Student: The target is a ChrR-like cupin domain-containing protein from Bacillales.

Target sequence: METENKHKLIKWEEMNWEPGIYENTEMSYLYEDEQGRLCFLVKLHPGSFIPMHDHPRREFAYLIKGDLILNENEVMKEGDFLTAGLAESHDVRTENGALLYVFIDYHVIRQRIVEIETTS

Starting nanobody, numbered sequentially: QGQLVESGGGLVQPGGSLRLSCADAGDLFRFSILAWYRQAPGKERELVARIGFINVTDYADFVKGRFTISRDNAKSTLYLQMNSLKPEDTAMYYCARIPLGSYSGEFDYWGQGTRVTVSA

Folding the sequences together gives this model.
């Protein structure tokens, strides 16, 4: 009664897949807003490897399908949850492929920056 | 890669238009939140416009309706279309980005800027 429901449903068949940052990966963006919240899927094809990387914004990942190996010997299996932030680095590999849901809150807001002595 | 390069600034009369461009030779452009900032002499650097991964935009109150931010991922180029320019828009204009998976958690790069002067 107070507000109109504006929920969004994205059907699997309607998802747009684009090449990801890393070889043998694809990404599908699901949601973004003005506050800097971002949801996307990552499809890792068999044999994918994501080199050691850090997480300047905390990532929240849910493994929908497949399995991943982190840092040589830590196994993430279907249904597992992973979160990683700054200085919480890992590499990622999969032999058989995997599908991840990822959420990141960038907290991108309007900010004033004072650079009195800057040399951009 | 490390360099954003702004262009398209110049001298224009009040009511005129300019289109600013920001080129990125690196491979992080498509995977970044992008923004335009400006800094007038003696003033603080301030957000003009921001555009996200799937083209969600946000504009500072002072420019809404006159400026349009856009991106062309195929050309790795960010644009700012500025219409109905006023003397108050006189400033150095900078582009900036926040890559997905950035190491620092801050805007990775700022360009050198392009000057916009609006005067009779």
């Amino acid at each position: 009664m107070e507000t109109e429901n504006k929920h969004k449903l994205i059907k699997w068949e309607e998802m747009n897949w684009e090449p990801g940052i890393y070889e043998n990966t694809e990404m599908s963006y699901l949601y973004e807003d003005e506050q800097g919240r971002l949801c996307f899927l990552v499809k890792l094809h068999p044999g994918s490897f994501i080199p050691m990387h850090d997480h300047p914004r905390r990532e929240f990942a849910y493994l929908i399908k497949g399995d991943l190996i982190l840092n040589e010997n830590e196994v993430m299996k279907e249904g597992d949850f992973l979160t990683a932030g700054l200085a919480e680095s890992h590499d990622v590999r999969t032999e058989n492929g995997a599908l991840l849901y990822v959420f990141i809150d960038y907290h991108v807001i309007r900010q004033r920056i004072v650079e009195i002595e800057t040399t951009s | 890669q490390g360099q954003l390069v702004e262009s398209g600034g110049g001298l224009v009369q009040p009511g005129g238009s300019l289109r600013l461009s920001c080129a990125d030779a690196g491979d992080l452009f498509r995977f970044s939140i992008l923004a335009w900032y400006r800094q007038a002499p003696g003033k603080e650097r301030e957000l003009v416009a921001r555009i996200g991964f799937i083209n969600v935009t946000d504009y500072a109150d002072f420019v809404k309706g006159r400026f349009t931010i856009s991106r062309d991922n195929a050309k790795s180029t960010l644009y700012l279309q500025m219409n109905s320019l006023k003397p108050e828009d006189t400033a150095m204009y900078y582009c900036a980005r926040i890559p997905l998976g950035s190491y620092s958690g801050e805007f990775d790069y700022w360009g050198q800027g392009t000057r916009v002067t609006v005067s009779a």

Tutor: The structures and binding changes all come from computer prediction, not laboratory measurement.

Student: What do Phe31→Leu and Ser104→Arg do to the binder?

Tutor: Predicted affinity falls. In CDR1, Phe31 rests against the target's Gly20, Ile21 and Met27, while leucine reaches only Ile21. In CDR3, Ser104 grazes target Pro56, and arginine finds no lasting partner. Binder Ile98 also leaves target Tyr106. Losing the broad ring may matter, but the mutations aren't separated.

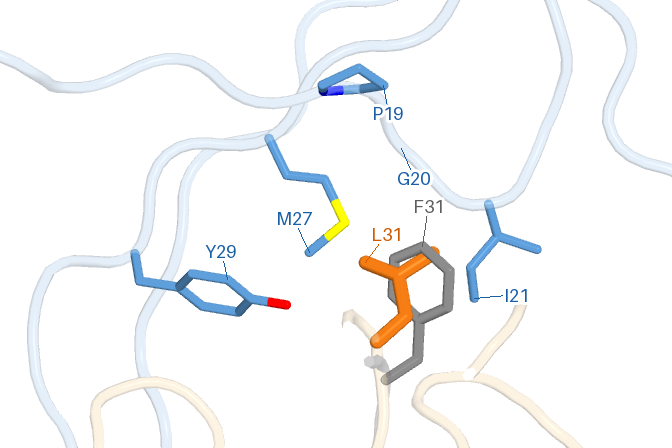
Phe31→Leu, old side chain gray and new orange, with target Gly20, Ile21 and Met27 in blue. Only one of the repeated predictions is pictured each time, with dashes for its possible hydrogen bonds; the text follows the consensus of the predictions, so the two can differ.

Student: What about Arg50→Lys?

Tutor: Predicted affinity holds steady, so the parent sequence stays. Either positive side chain at this CDR2 position hydrogen-bonds to the target's Glu34 backbone and touches its Val108.

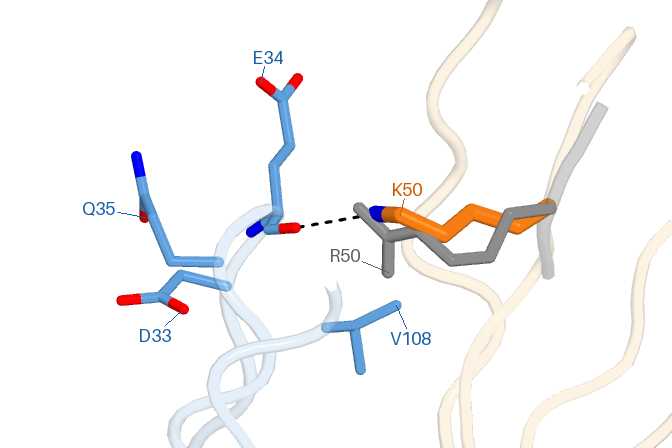
Arg50→Lys beside target Glu34 and Val108.

Student: And Leu100→Pro?

Tutor: There is little change in predicted affinity, and leucine stays. Leu100 in CDR3 covers the target's hydrophobic Ile21, Met27, Phe40 and Tyr106. Proline keeps only Ile21, and the binder shifts. The contacts don't explain why this is tolerated.

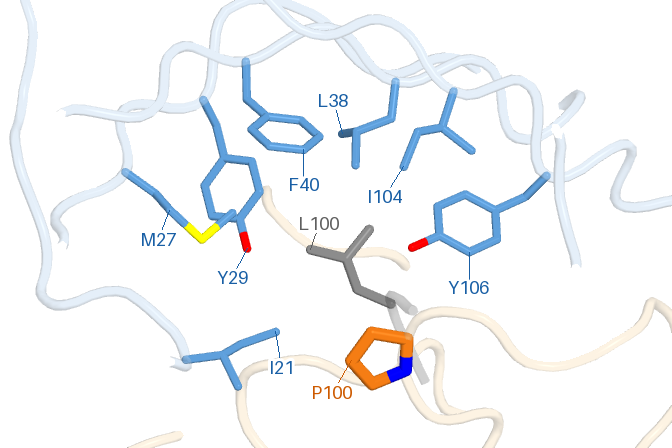
Leu100→Pro among target Ile21, Met27, Phe40 and Tyr106.

Student: Suppose Leu100→Pro comes with Phe53→Pro and Ile54→Arg?

Tutor: Predicted affinity falls sharply, and the candidate cannot be placed reliably. In the parent sequence, CDR2's Phe53 and Ile54 both lie against target Tyr29 and form backbone hydrogen bonds with target Glu32. Proline restricts the backbone and arginine adds charge, so either could disturb that pairing.

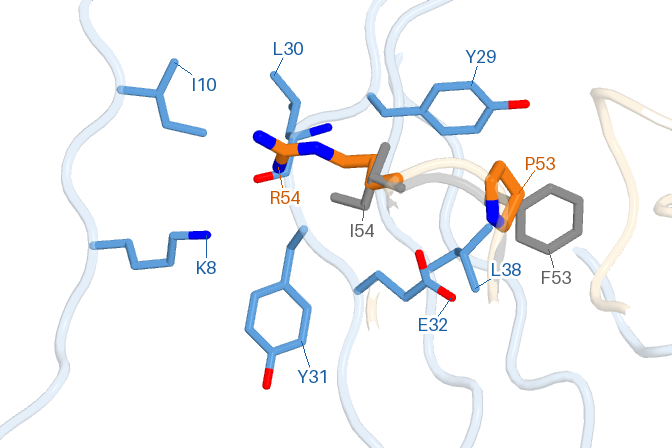
Ile54→Arg and Phe53→Pro near target Tyr29, Tyr31 and Glu32.

Student: How does Gly105→Tyr fare?

Tutor: It leaves predicted affinity about level and isn't kept. Gly105 in CDR3 hydrogen-bonds through its backbone to target Arg57, whereas tyrosine makes no consistent contact. Binder Asp61 also loses target Arg110, and binder Leu100 loses target Ile21 and Met27. Why these losses cost so little is unclear.

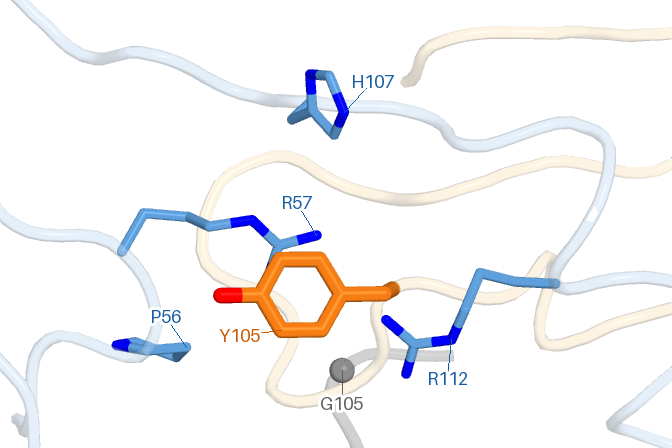
Gly105→Tyr near target Pro56 and Arg57, with the old binder overlaid on the new pose.

Student: What happens with Arg30→His, Ile33→Arg and Tyr59→Ser?

Tutor: Predicted affinity falls, with no dependable binding geometry. Beforehand, Arg30 forms a salt bridge with target Glu18 and a hydrogen bond to the target's Pro19 backbone, Ile33 touches target Tyr106, and the Tyr59 backbone bonds to target Arg110. Mostly neutral histidine probably gives up the salt bridge, though any of the three could be responsible.

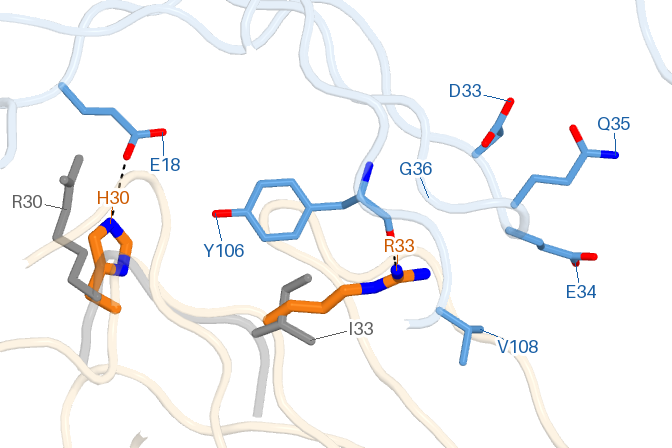
Ile33→Arg and Arg30→His with target Glu18 and Tyr106.

Student: And Phe53→Gly with Val56→Phe?

Tutor: A steep fall in predicted affinity follows, and the binder's placement becomes uncertain. Phe53 ordinarily contacts the target's Tyr29, Glu32, Leu38 and Tyr106, while Val56 lies along its Glu32, Asp33 and Glu34. Glycine may leave a hollow, and phenylalanine may crowd that acidic stretch.

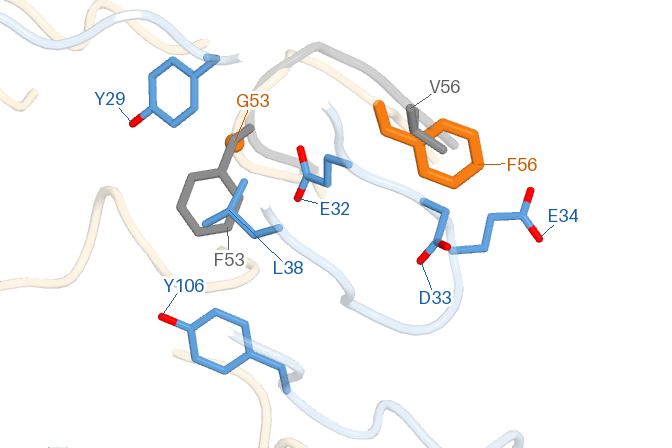
Phe53→Gly and Val56→Phe beside target Tyr29, Glu32 and Glu34.

Student: What about Ile54→Met and Pro99→Ser?

Tutor: Predicted affinity rises, and this candidate becomes the parent sequence. Methionine keeps isoleucine's backbone bond and its contacts with target Tyr29, Tyr31 and Glu32, and adds Leu30 on that strand. Binder position 99 only brushes target Tyr106 either way. The longer, flexible side chain plausibly fits the strand better, but serine may contribute by loosening CDR3.

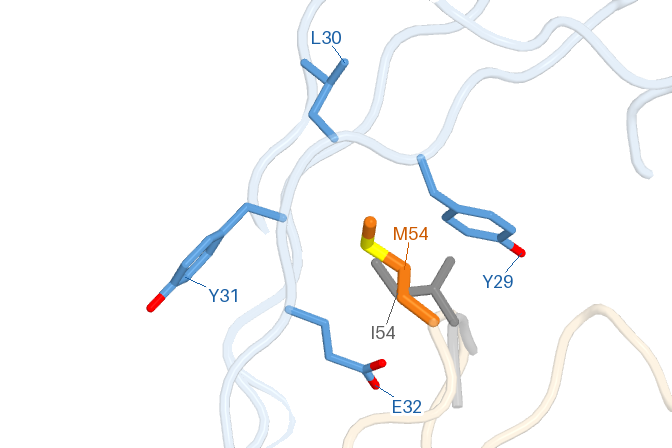
Ile54→Met along target Tyr29, Leu30, Tyr31 and Glu32.

Student: How about Met54→Arg, Val56→His and Ile98→Trp?

Tutor: Predicted affinity falls a long way, and no trustworthy complex emerges. The mutations replace both residues lining the target from Tyr29 to Glu34, and enlarge one touching its Tyr106. Charge or bulk may spoil the fit, but the individual effects are unresolved.

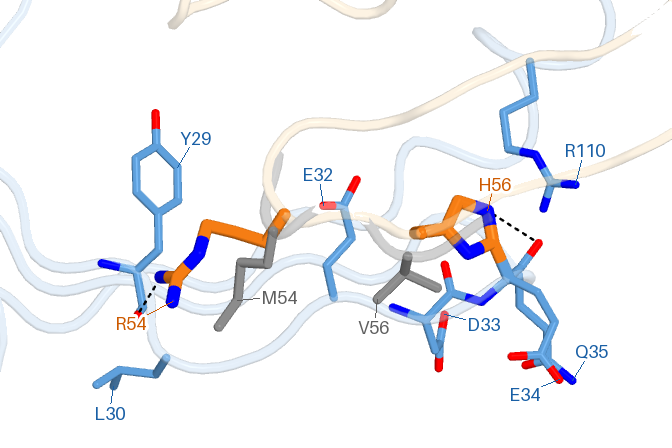
Met54→Arg and Val56→His near target Tyr29, Glu32 and Glu34.

Student: What do Arg50→Phe and Leu100→Val give?

Tutor: A fall in predicted affinity. Arg50 hydrogen-bonds to the target backbone at Glu34 and Val108, which a phenylalanine ring cannot do; it merely leans on Glu34. The shorter valine withdraws from leucine's hydrophobic patch, scarcely reaching target Tyr106. Either loss could matter.

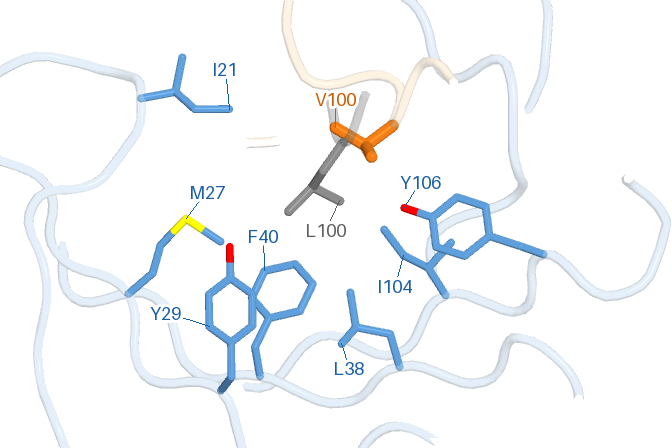
Leu100→Val with target Ile21, Met27, Phe40 and Tyr106.

Student: And Ser102→Tyr?

Tutor: With this mutation predicted affinity rises, so it joins the parent sequence. Serine in CDR3 has no stable partner, while tyrosine reaches target Ile21. The binder shifts, bringing its Leu28 onto Ile21 too. Meanwhile its Ile98 leaves target Tyr106, and its Leu100 leaves target Ile21 and Phe40. Covering a hydrophobic loop residue with a ring may outweigh those losses.

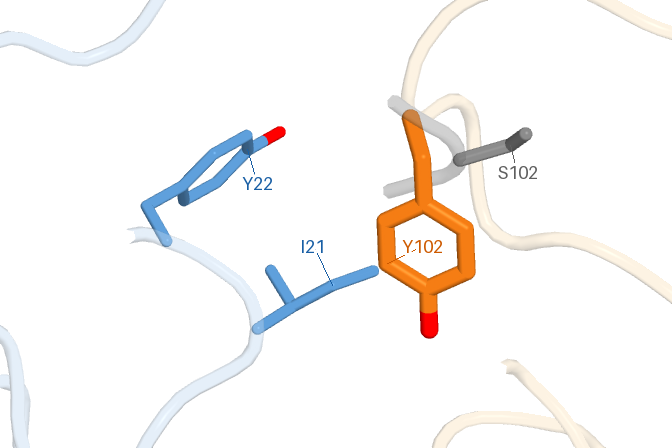
Ser102→Tyr beside target Ile21 and Tyr22.

Student: What about Asn55→Ser with Ile98→Phe?

Tutor: Predicted affinity hardly moves, and the parent sequence stands. Either residue at 55 just skims target Glu32. Phe98 reaches target Ile109, where isoleucine has no regular contact. Binder Tyr37 bonds to that residue's backbone and binder Leu100 regains target Phe40, but binder Tyr102 loses target Ile21, perhaps cancelling the gains.

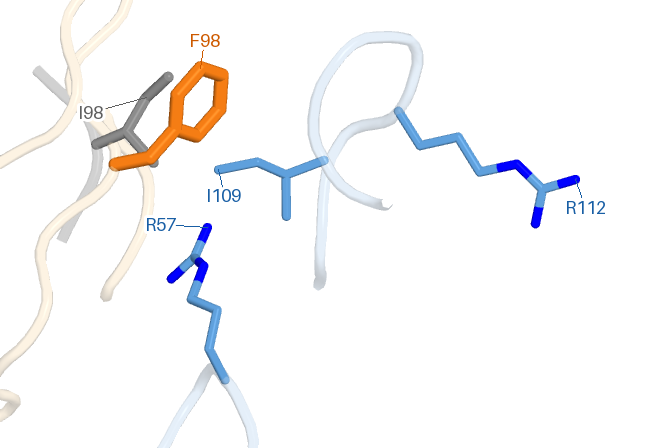
Ile98→Phe near target Arg57, Ile109 and Arg112.

Student: How do Arg30→Trp, Phe53→Asp and Phe107→Gln fare?

Tutor: Predicted affinity falls heavily, leaving no credible arrangement to inspect. Tryptophan cannot form Arg30's salt bridge, and aspartate would put negative charge in a largely hydrophobic site beside target Glu32. Phe107 only grazes target Arg112 beforehand, but its mutation can't be ruled out.

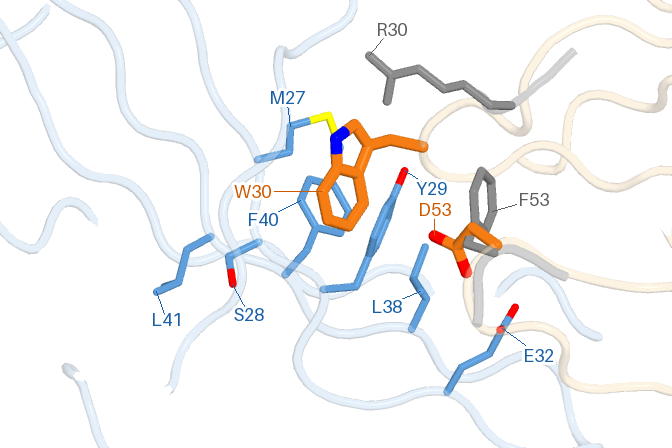
Arg30→Trp and Phe53→Asp overlaid on the earlier pose, near target Tyr29, Glu32 and Leu38.

Student: And Asn55→Asp, Ser99→Ile and Tyr103→Arg?

Tutor: This candidate's predicted affinity falls. Tyr103 in CDR3 nestles against the target's Tyr22 and Pro51, whereas arginine only brushes its Tyr22, Met52 and His53. Binder positions 55 and 99 remain marginal, while Leu28 loses target Ile21 and Phe53 loses its packing against target Glu32. The missing ring may hurt, as may aspartate's charge near Glu32.

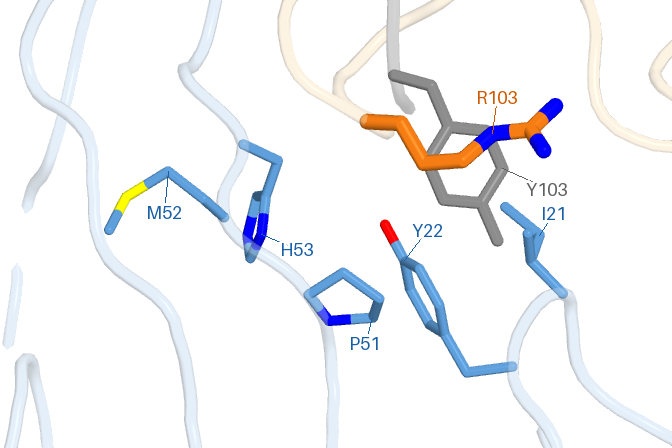
Tyr103→Arg with target Tyr22, Pro51, Met52 and His53.

Student: What does Ile98→Phe do alone?

Tutor: Predicted affinity is essentially unchanged, so the candidate isn't adopted. Phenylalanine again gains target Ile109, and binder Tyr103 adds target His53, but binder Tyr102 again loses target Ile21. It looks like an even trade.

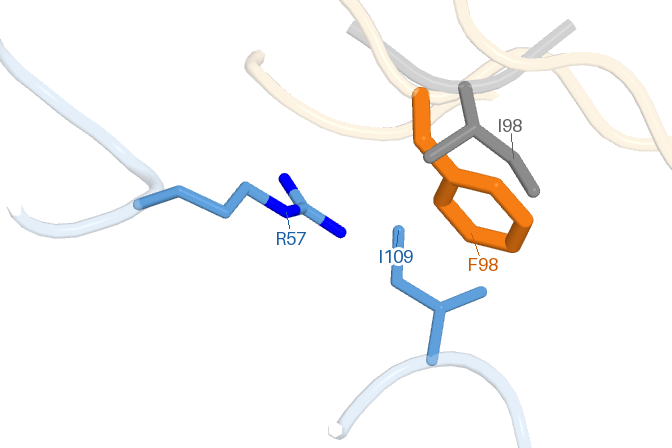
Ile98→Phe beside target Arg57 and Ile109.

Student: What about Phe53→Ile, Asn55→Ser and Ile98→Phe together?

Tutor: Predicted affinity rises, and all three enter the parent sequence. Ile53 keeps target Tyr29 and the backbone bond to target Glu32, shedding the ring's other contacts. Ser55 still skims Glu32, and Phe98 meets target Ile109. The binder's Val56 gains a backbone bond to Glu32, and its Leu100 and Tyr103 reach target Leu38 and His53, respectively. Its Leu28 contact and Arg30 salt bridge disappear.

Since the other two mutations are neutral as a pair, Phe53→Ile makes the difference in this background. A smaller hydrophobic side chain may let CDR2 settle better against the target strand.

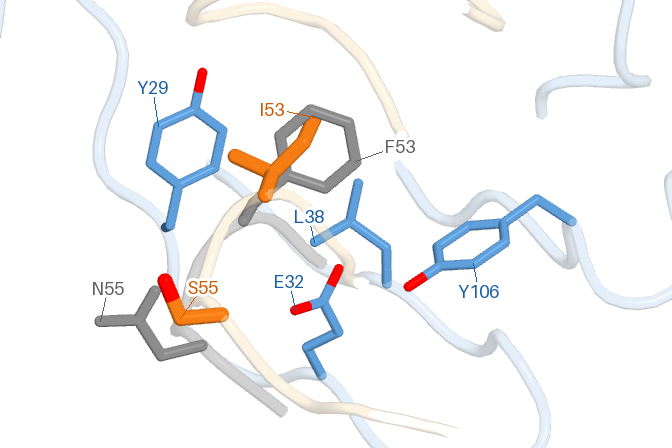
Phe53→Ile and Asn55→Ser near target Tyr29, Glu32, Leu38 and Tyr106.

Student: And Val56→Arg?

Tutor: Here predicted affinity falls. Arginine forms a salt bridge with target Glu34 but loses valine's packing and backbone bond with target Glu32. The binder's framework gains contacts around target Ile113, while its Arg50, Ser99 and Tyr103 lose target Tyr106, Arg57 and His53, respectively. Close fit seems to count for more here than matching charge.

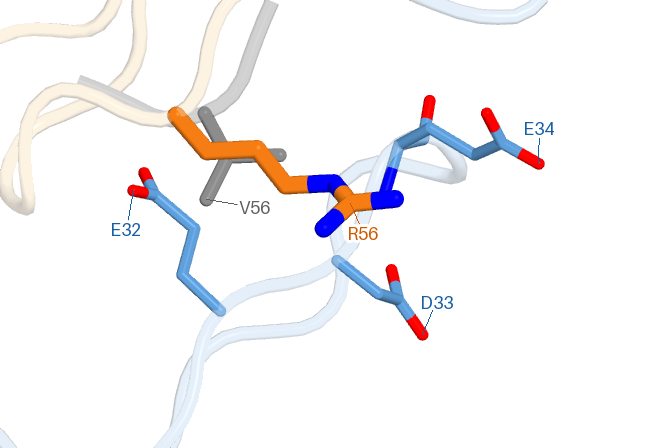
Val56→Arg beside target Glu32, Asp33 and Glu34.

Student: Which candidate is best overall?

Tutor: The one carrying Phe53→Ile, Ile54→Met, Asn55→Ser, Ile98→Phe, Pro99→Ser and Ser102→Tyr. Its predicted affinity is far above the starting nanobody's, and its interface is modelled with confidence.

Its sequence: QGQLVESGGGLVQPGGSLRLSCADAGDLFRFSILAWYRQAPGKERELVARIGIMSVTDYADFVKGRFTISRDNAKSTLYLQMNSLKPEDTAMYYCARFSLGYYSGEFDYWGQGTRVTVSA

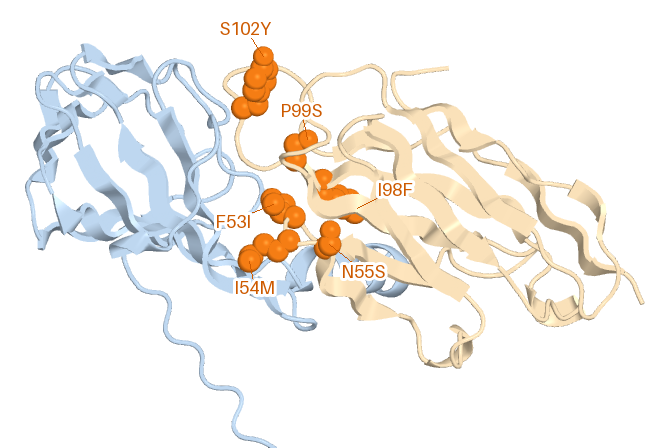
The whole final complex, target pale blue and binder pale orange, with side chains that differ from the start as orange spheres.

Student: So what does this target want from a binder?

Tutor: The predictions favor a CDR2 whose backbone hydrogen-bonds to target Glu32, with moderately sized hydrophobic side chains: isoleucine at 53, methionine at 54 and valine at 56. Nearby, arginine or lysine at 50 bonds to the target's Glu34 backbone, and binder Asp58 pairs with target Arg110.

They also favor aromatic rings on the target's loops, with binder Phe31 and Tyr102 on its Ile21, and binder Tyr103 on its Tyr22, Pro51 and His53. In the best candidate, binder Ser99 and Asp108 hold target Arg57, while Phe98 and the framework's Tyr37, Leu47 and Trp110 cover the target's helical Ile109, Arg110 and Ile113.

The clearest thing to avoid is arginine at binder position 56, despite the acidic surface opposite. The predictions also disfavor proline, glycine or aspartate at 53, arginine at 54, and losing the rings at 31 or 103, though that evidence comes only from combined mutations.